# Nanobody mutations against GlnK2

The nanobody described here covered an acidic patch on nitrogen regulatory protein GlnK2 from Halobacteria, made up of one face of a helix and the loop residues at either end. All structures and binding outcomes below were computed, and none was measured.

Target sequence: MSDADLPNDGGIKLVMAIIRPDKLADVKTALAEVGAPSLTVTNVSGRGSQPAKKSQWRGEEYTVDLHQKVKVECVVADTPAEDVADAIADAAHTGEKGDGKIFILPVENAIQVRTGKTGRDAV

Starting nanobody: QVQLQESGGGLVQAGGSLRLSCAASGRTSSIYHMGWFRQAPGKEREFVAAISSSSGATYDADSVKGRFAISRDNAKNTVYLQMNSLKPEDTAVYYCAAKEGIGAPRYPEQYDYWGQGTQVTVSS

Predicted starting complex, target first:
Amino acid sequence: MSDADLPNDGGIKLVMAIIRPDKLADVKTALAEVGAPSLTVTNVSGRGSQPAKKSQWRGEEYTVDLHQKVKVECVVADTPAEDVADAIADAAHTGEKGDGKIFILPVENAIQVRTGKTGRDAV
Amino acid sequence: QVQLQESGGGLVQAGGSLRLSCAASGRTSSIYHMGWFRQAPGKEREFVAAISSSSGATYDADSVKGRFAISRDNAKNTVYLQMNSLKPEDTAVYYCAAKEGIGAPRYPEQYDYWGQGTQVTVSS
Repeated sequence: MSDADLPNDGGIKLVMAIIRPDKLADVKTALAEVGAPSLTVTNVSGRGSQPAKKSQWRGEEYTVDLHQKVKVECVVADTPAEDVADAIADAAHTGEKGDGKIFILPVENAIQVRTGKTGRDAV
Repeated sequence: QVQLQESGGGLVQAGGSLRLSCAASGRTSSIYHMGWFRQAPGKEREFVAAISSSSGATYDADSVKGRFAISRDNAKNTVYLQMNSLKPEDTAVYYCAAKEGIGAPRYPEQYDYWGQGTQVTVSS
């Protein structure tokens, strides 16, 4: 069997998604349904195409251009990264600016701390 | 670009079956998802089912889960919707659609190409 016949071309991928905080629960459910339930979640702030918000501090108006988001990271070997990305996009979608972005990155190697397994077997 | 041609619609009794086909032609190598949507008179177009061109992963709406099955032949240019246990509420125009990018296969606004539609009528 060649690497091209294996999910992710025989490699490991990181699916990194920046999404709205209130979509995290739906994304977690969708990831479980696609067979990739393992995830890491980080609270982040970001700036994109979402409109800047007007805010006040001590009676002065100012613009807030960083928005609270959640970063979801999934490392996959046996689940195609594209299927994970589809699941996240479906779950996080509202149709409005600020829905976020999903990136698929190659992972050079993985090491399971407990066992010392490496590569696809460590995922 | 991509052209989509549906076939297989018609009149069927409740409890019956139909198989819809959608043949894609043109620049089909750019397609990531193909899917089926339906629209009853006076209602919004709703997602029915989709299939990934690369992984073969399928997605289906809760309303048709267990009754409808989407599939793709080995040529990868034709998708089918097997509709079993049909109900009068399945009556609609069924549209085939194709999407070039990875993304949200359940959302019609993300699909780039659409067929003309085929009528499915389920009599009680």

Residues are numbered sequentially along each chain, without an antibody numbering scheme.

In the starting model, the nanobody's H33 (CDR1) hydrogen-bonded to target D86, while S55 (CDR2) hydrogen-bonded to D83 and rested on P80. CDR3 ran along the helix from target E82 to H93, with its R106 forming a salt bridge to D90. Each design was built from, and compared with, the best one so far, called the working design. Mutations always refer to the nanobody.

## Y32H, E100D and Q110F

With Y32H in CDR1 and E100D and Q110F in CDR3, the nanobody was predicted to bind more tightly. Y32 had only grazed target E82, whereas histidine packed against it and hydrogen-bonded to E82 and D86. An imidazole ring can donate hydrogen bonds, which suits these carboxylates. F110 laid an aromatic ring against target H93, which glutamine had hardly reached. Position 100 made no lasting contact either way. The gain could not be assigned to any one mutation, and all three entered the working design.

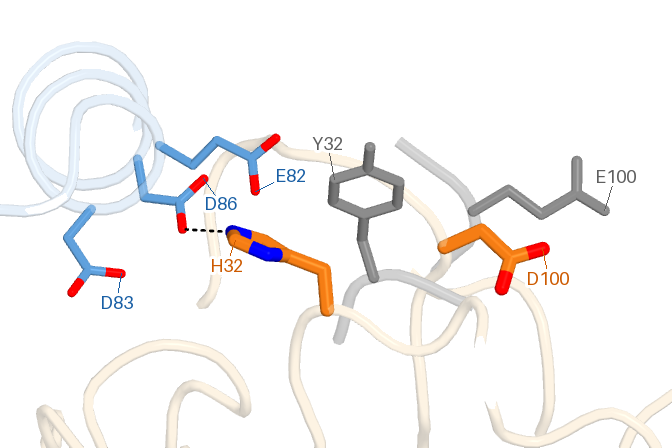
Y32H and E100D with target E82, D83 and D86, showing old side chains in gray, new ones in orange and target residues in blue. These views use one predicted model apiece and draw its polar contacts as dashes; the text goes by what most predictions agree on, which may be fewer bonds.

## S54E and G101A

The pair S54E (CDR2) and G101A (CDR3) came out ahead in the prediction. Neither position held a steady contact with the target before or after, and the nanobody's P105 stopped packing on target D86, so the contacts did not explain the gain. Alanine may have steadied CDR3 by restricting its backbone more than glycine did. Both mutations were carried forward.

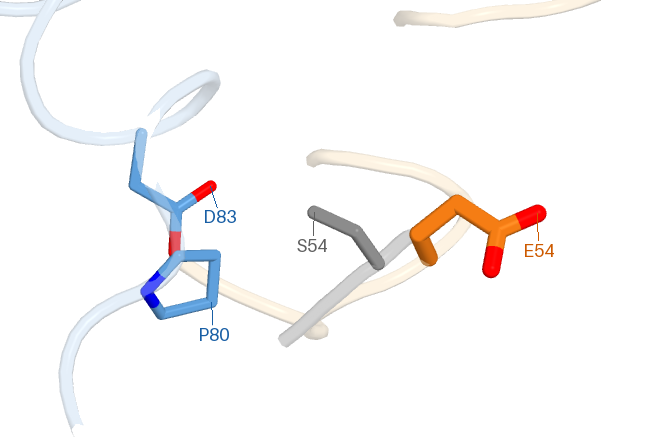
S54E shown with target P80 and D83.

## A57M and Y59R

Together, A57M and Y59R in CDR2 were predicted to be neutral. Methionine reached target V34 and D83, where alanine had only brushed D83. Y59 had lain loosely along the helix, while arginine formed a salt bridge with target D90 and a hydrogen bond to the D83 backbone.

Elsewhere, P105 regained its packing on target D86, but H32 and H33 lost theirs, and A104 no longer packed on D90. The gains and losses may have cancelled. The working design was unchanged.

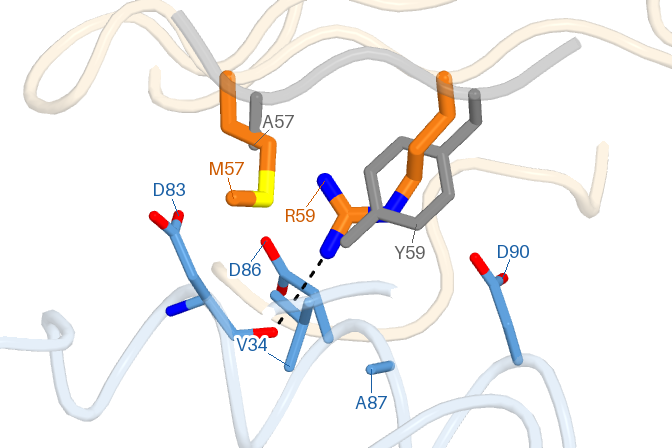
Y59R and A57M with target V34, D83, D86, A87 and D90.

## Y59D and G103I

The modelled interaction became much weaker with Y59D in CDR2 and G103I in CDR3. No reliable binding pose emerged, so the new contacts were unknown. Aspartate put a negative charge where tyrosine had been close to target D83, D86 and D90. G103 had hydrogen-bonded to D86 through its backbone, a close approach that a branched side chain could obstruct. Either mutation might have been responsible, and neither was kept.

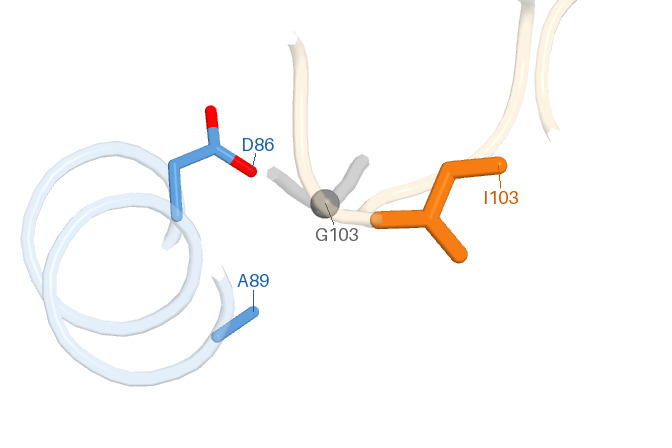
G103I beside target D86 and A89.

## P105Q

On its own, P105Q in CDR3 was predicted to be deleterious. Glutamine kept proline's packing on target D90 and added side-chain and backbone hydrogen bonds to it. However, neighboring R106 lost a backbone hydrogen bond with D90, and H32 lost its packing on D86. Proline's rigid ring probably held the loop in a shape worth more than the added bonds, and it was retained.

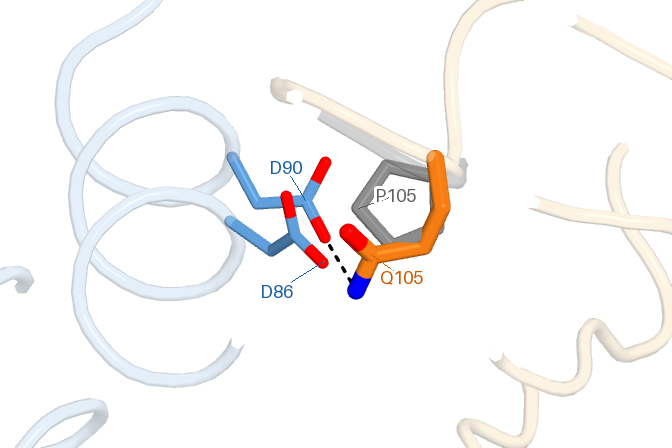
P105Q with target D86 and D90.

## S52D

The CDR2 mutation S52D came out far behind in the prediction. Serine had sat just within reach of target D83, and with aspartate the nanobody had no dependable pose. Repulsion between the new carboxylate and the acidic helix was the likely cause. The mutation was dropped.

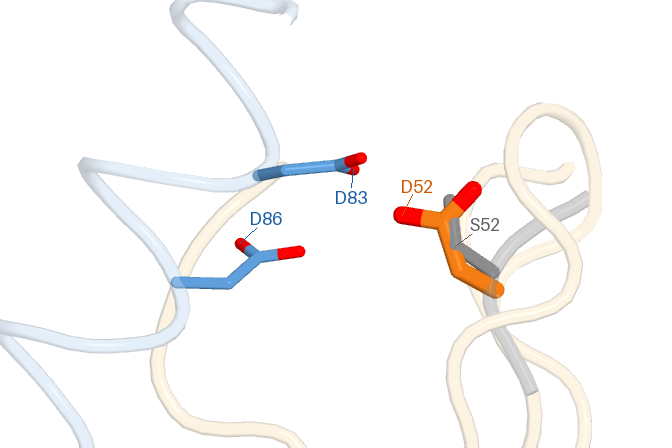
S52D near target D83 and D86.

## I102T, Y107I and F110Y

A design carrying I102T, Y107I and F110Y, all in CDR3, was predicted to bind much more weakly. It could not be placed on the target with confidence. I102 had packed on target E82, F110 on H93, and Y107 on both D90 and H93, with a hydrogen bond to the D90 backbone. Threonine offered less nonpolar surface, isoleucine lacked tyrosine's ring and hydroxyl, and Y110 added a polar group. Their effects could not be separated, and all were discarded.

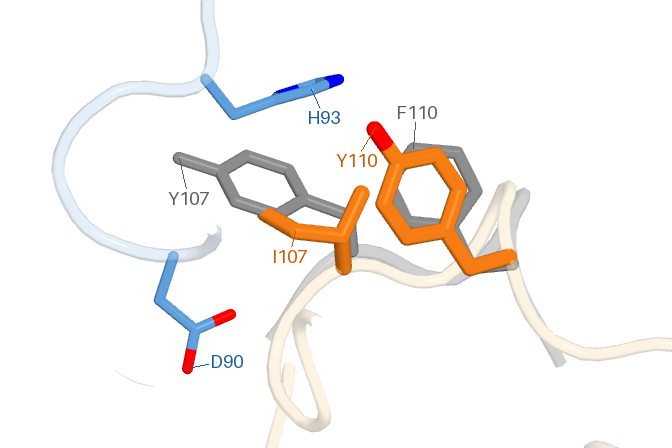
Y107I and F110Y with target D90 and H93.

## Y59S, A104D and Y107I

Combining Y59S in CDR2 with A104D and Y107I in CDR3 was predicted to be strongly deleterious. The model found no convincing pose. A104 had fitted against target A89 and D90, so aspartate there would bring like charges together. Y107I removed a hydrogen-bonding ring, and Y59S took a large side chain away from the helix. Any of these could have contributed, and the working design stood.

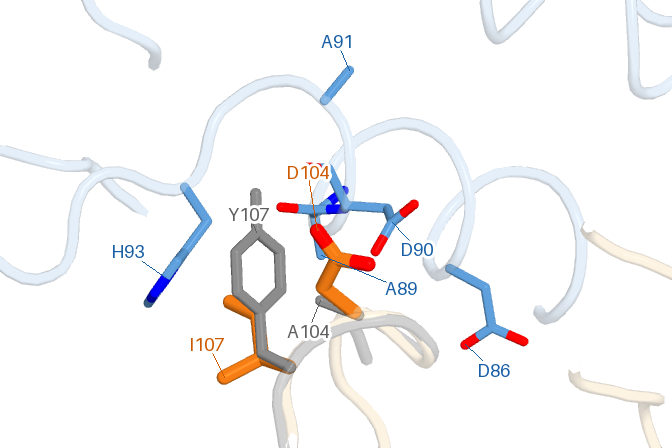
A104D and Y107I overlaid on the earlier design's pose, with target D86, A89, D90, A91 and H93.

## G103P and Y107F

G103P and Y107F in CDR3 made the modelled interaction far weaker. No trustworthy pose remained, though both mutations removed a hydrogen-bond donor. Proline has no backbone NH to offer target D86, and phenylalanine has no hydroxyl for the D90 backbone. Proline could also have bent the loop. The pair was set aside without showing which mattered more.

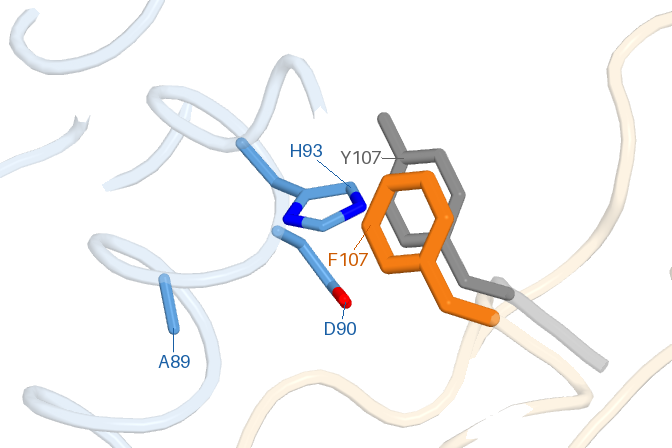
Y107F beside target A89, D90 and H93.

## S52R

With S52R alone in CDR2, the nanobody was predicted to bind more tightly. Where serine had scarcely met target D83, the long, positive arginine formed salt bridges with E82 and D83. The nanobody's Y59 also gained a hydrogen bond to the backbone of target A87. Set beside S52D, this suggested that position 52 responded to charge. R52 joined the working design.

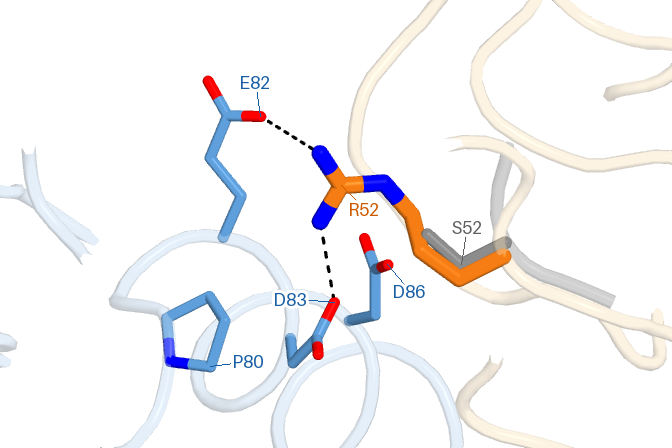
S52R with target P80, E82, D83 and D86.

## H33Y and F110N

The prediction put H33Y (CDR1) with F110N (CDR3) far behind. It gave no reliable pose. H33 had packed on target D86 and hydrogen-bonded to it, and the longer tyrosine may not have fitted that space. Asparagine took away the ring that had rested on target H93. Neither effect was isolated, and neither mutation was kept.

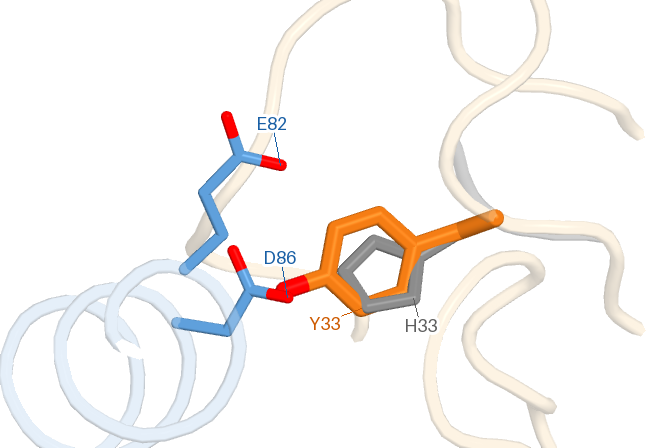
H33Y laid onto the earlier design's pose, with target E82 and D86.

## H33R, R52N and A57R

H33R in CDR1, together with R52N and A57R in CDR2, was predicted to be highly deleterious. R33 replaced histidine's hydrogen bond and packing with a salt bridge to target D86. N52 traded arginine's salt bridges for hydrogen bonds to D83 and D86, and R57 packed on V34, which alanine had not reached.

H32 gained a hydrogen bond to target E82, and I102 gained packing on A85 and D86. However, hydrogen bonds from Y59 and Y107 to the target backbone disappeared, as did the one between R106's backbone and D90. The nanobody may have shifted on the helix, and the design was not taken further.

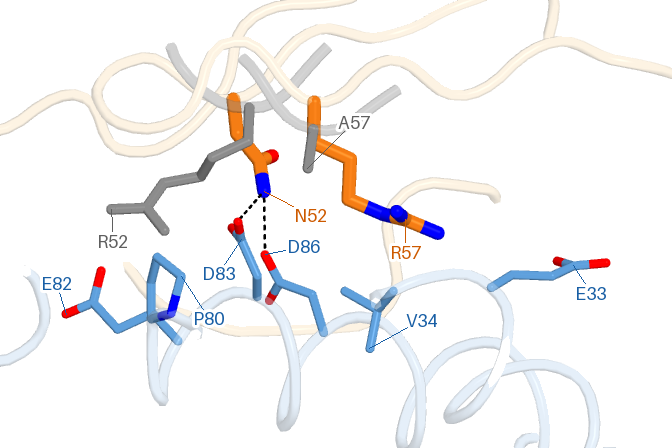
R52N and A57R with target E33, V34, P80, E82, D83 and D86.

## R52S, A57R and E109D

The modelled interaction weakened sharply with R52S and A57R in CDR2 and E109D in CDR3. No pose could be trusted. Serine gave up the salt bridges to target E82 and D83, while A57 and E109 had made only glancing contact with D83 and H93, respectively. Since the earlier working design with S52 had held a pose, the reversion alone seemed an incomplete explanation. All three were dropped.

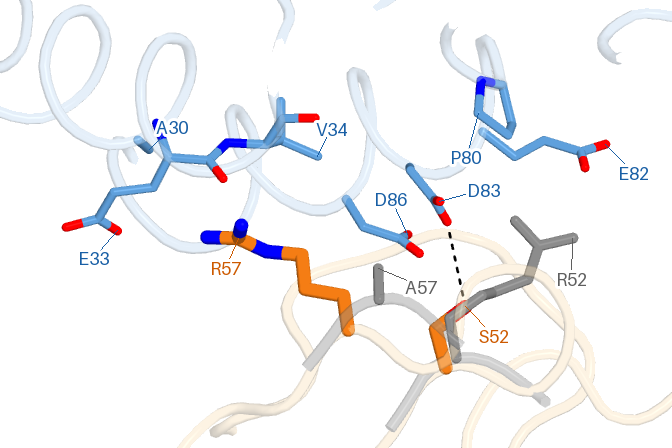
A57R and R52S with target A30, E33, V34, P80, E82, D83 and D86.

## H32W and G103H

The design with H32W (CDR1) and G103H (CDR3) was predicted to bind far more weakly. Tryptophan kept the packing on target E82 and D86 and the hydrogen bond to D86, and H103 kept its backbone bond to D86. The nanobody's K65 even gained a salt bridge to target E33. Yet R52 lost its bridge to E82, and Y59 its bond to the A87 backbone. The added bulk may have nudged the nanobody out of position, and the working design stayed as it was.

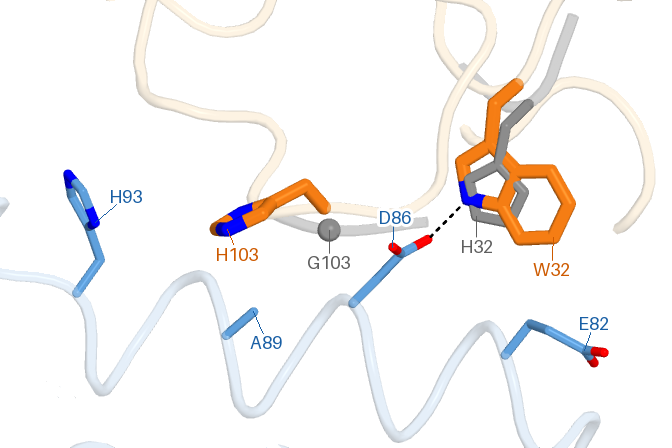
H32W and G103H with target E82, D86, A89 and H93.

## R52E and I102G

R52E in CDR2 and I102G in CDR3 came out well behind in the prediction, by a large margin. The nanobody had no credible pose. Glutamate reversed the charge facing target E82 and D83, probably causing the repulsion suspected for S52D. Glycine also removed the side chain that had packed on E82. Neither mutation was adopted.

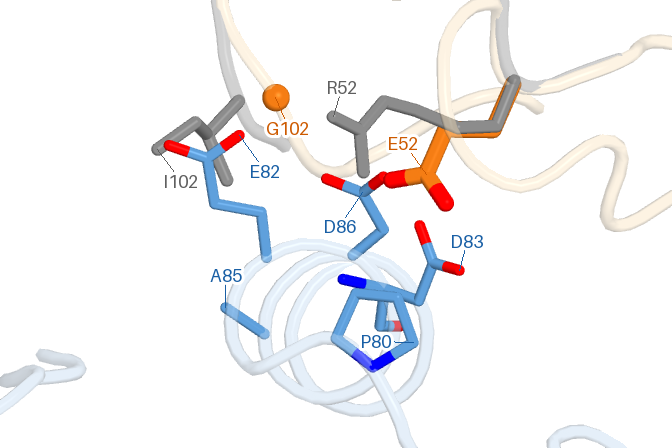
R52E and I102G placed on the earlier design's pose, with target P80, E82, D83, A85 and D86.

## H32Y, H33R and A104R

A large weakening of the modelled interaction followed H32Y and H33R in CDR1 and A104R in CDR3. Y32 made the same kinds of contact as histidine, and R33 swapped a hydrogen bond and packing for a salt bridge to target D86. R104 stayed on A89 but left D90 to pack on and hydrogen-bond to H93. Meanwhile, Y59 and Y107 lost their hydrogen bonds to the target backbone. As in the other H33R design, added positive charge apparently could not make up for a disturbed fit. The mutations were discarded.

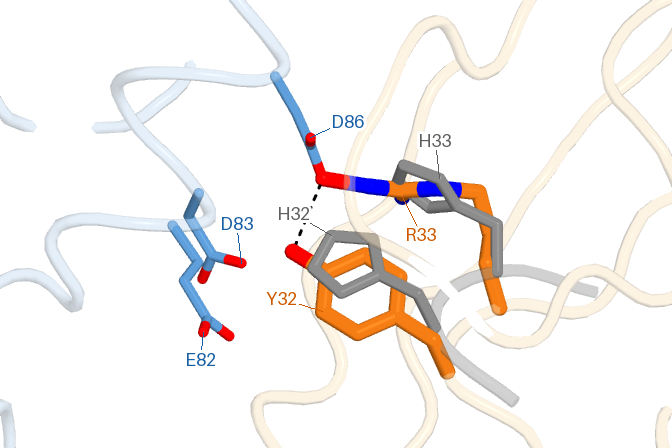
H32Y and H33R with target E82, D83 and D86.

## Y107H

By itself, Y107H in CDR3 was predicted to bind much more weakly. Histidine kept tyrosine's packing on target D90 and H93 and its hydrogen bond to the D90 backbone. P105 gained packing on D86, while Y59 lost its bond to A87. These small differences did not account for so large a drop, though the shorter ring may have needed a less favorable pose to reach the same partners. Tyrosine was retained.

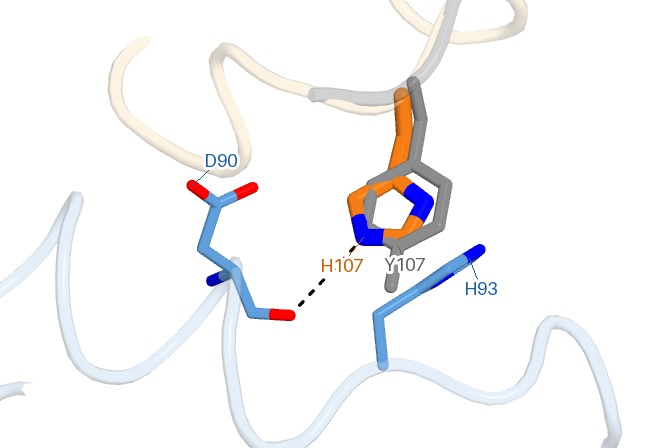
Y107H against target D90 and H93.

## H33Y and Y107L

H33Y (CDR1) paired with Y107L (CDR3) was predicted to be severely deleterious. The model settled on no reliable pose. Tyrosine may have crowded target D86, where H33 had hydrogen-bonded, and leucine could supply neither an aromatic face for H93 nor a side-chain donor for the D90 backbone. Their shares were unknown, and neither was kept.

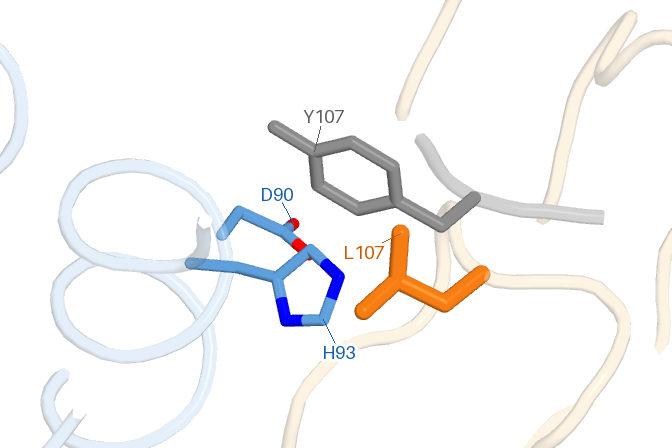
Y107L with target D90 and H93.

## The resulting nanobody

The best design overall carried Y32H, S52R, S54E, E100D, G101A and Q110F. It was predicted to bind far more tightly than the starting nanobody, and its interface was modelled with confidence.

Final sequence: QVQLQESGGGLVQAGGSLRLSCAASGRTSSIHHMGWFRQAPGKEREFVAAIRSESGATYDADSVKGRFAISRDNAKNTVYLQMNSLKPEDTAVYYCAAKDAIGAPRYPEFYDYWGQGTQVTVSS

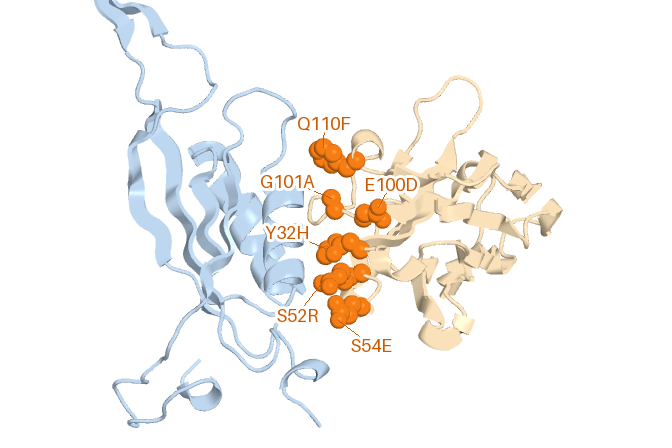
The whole final complex, with the target in pale blue, the nanobody in pale orange and side chains that differ from the start as orange spheres.

## What GlnK2 wants from a binder

The predictions favored positive charge and hydrogen-bond donors placed precisely along the acidic helix. On the nanobody, R52 bridged target E82 and D83, S55 hydrogen-bonded to D83, H32 and H33 to D86, and Y59 to the A87 backbone, while R106 paired with D90.

They also favored a close-fitting CDR3, with nonpolar I102 on target E82, the G103 backbone at D86, small A104 over A89 and D90, and rigid P105 on D90. Aromatic Y107 and F110 covered target H93, with Y107 also bonding to the D90 backbone. Single mutations supported R52, P105 and Y107 directly, while the other preferences rested on contacts and combined mutations.

The predictions argued against acidic residues facing the helix, most clearly at nanobody position 52, although acids away from the contact surface, at 54 and 100, were tolerated. Every design that replaced Y107, or enlarged H32, H33, G103 or A104 in the working design, came out far behind. A new salt bridge or hydrogen bond was not enough to strengthen predicted binding when existing contacts were lost along with it.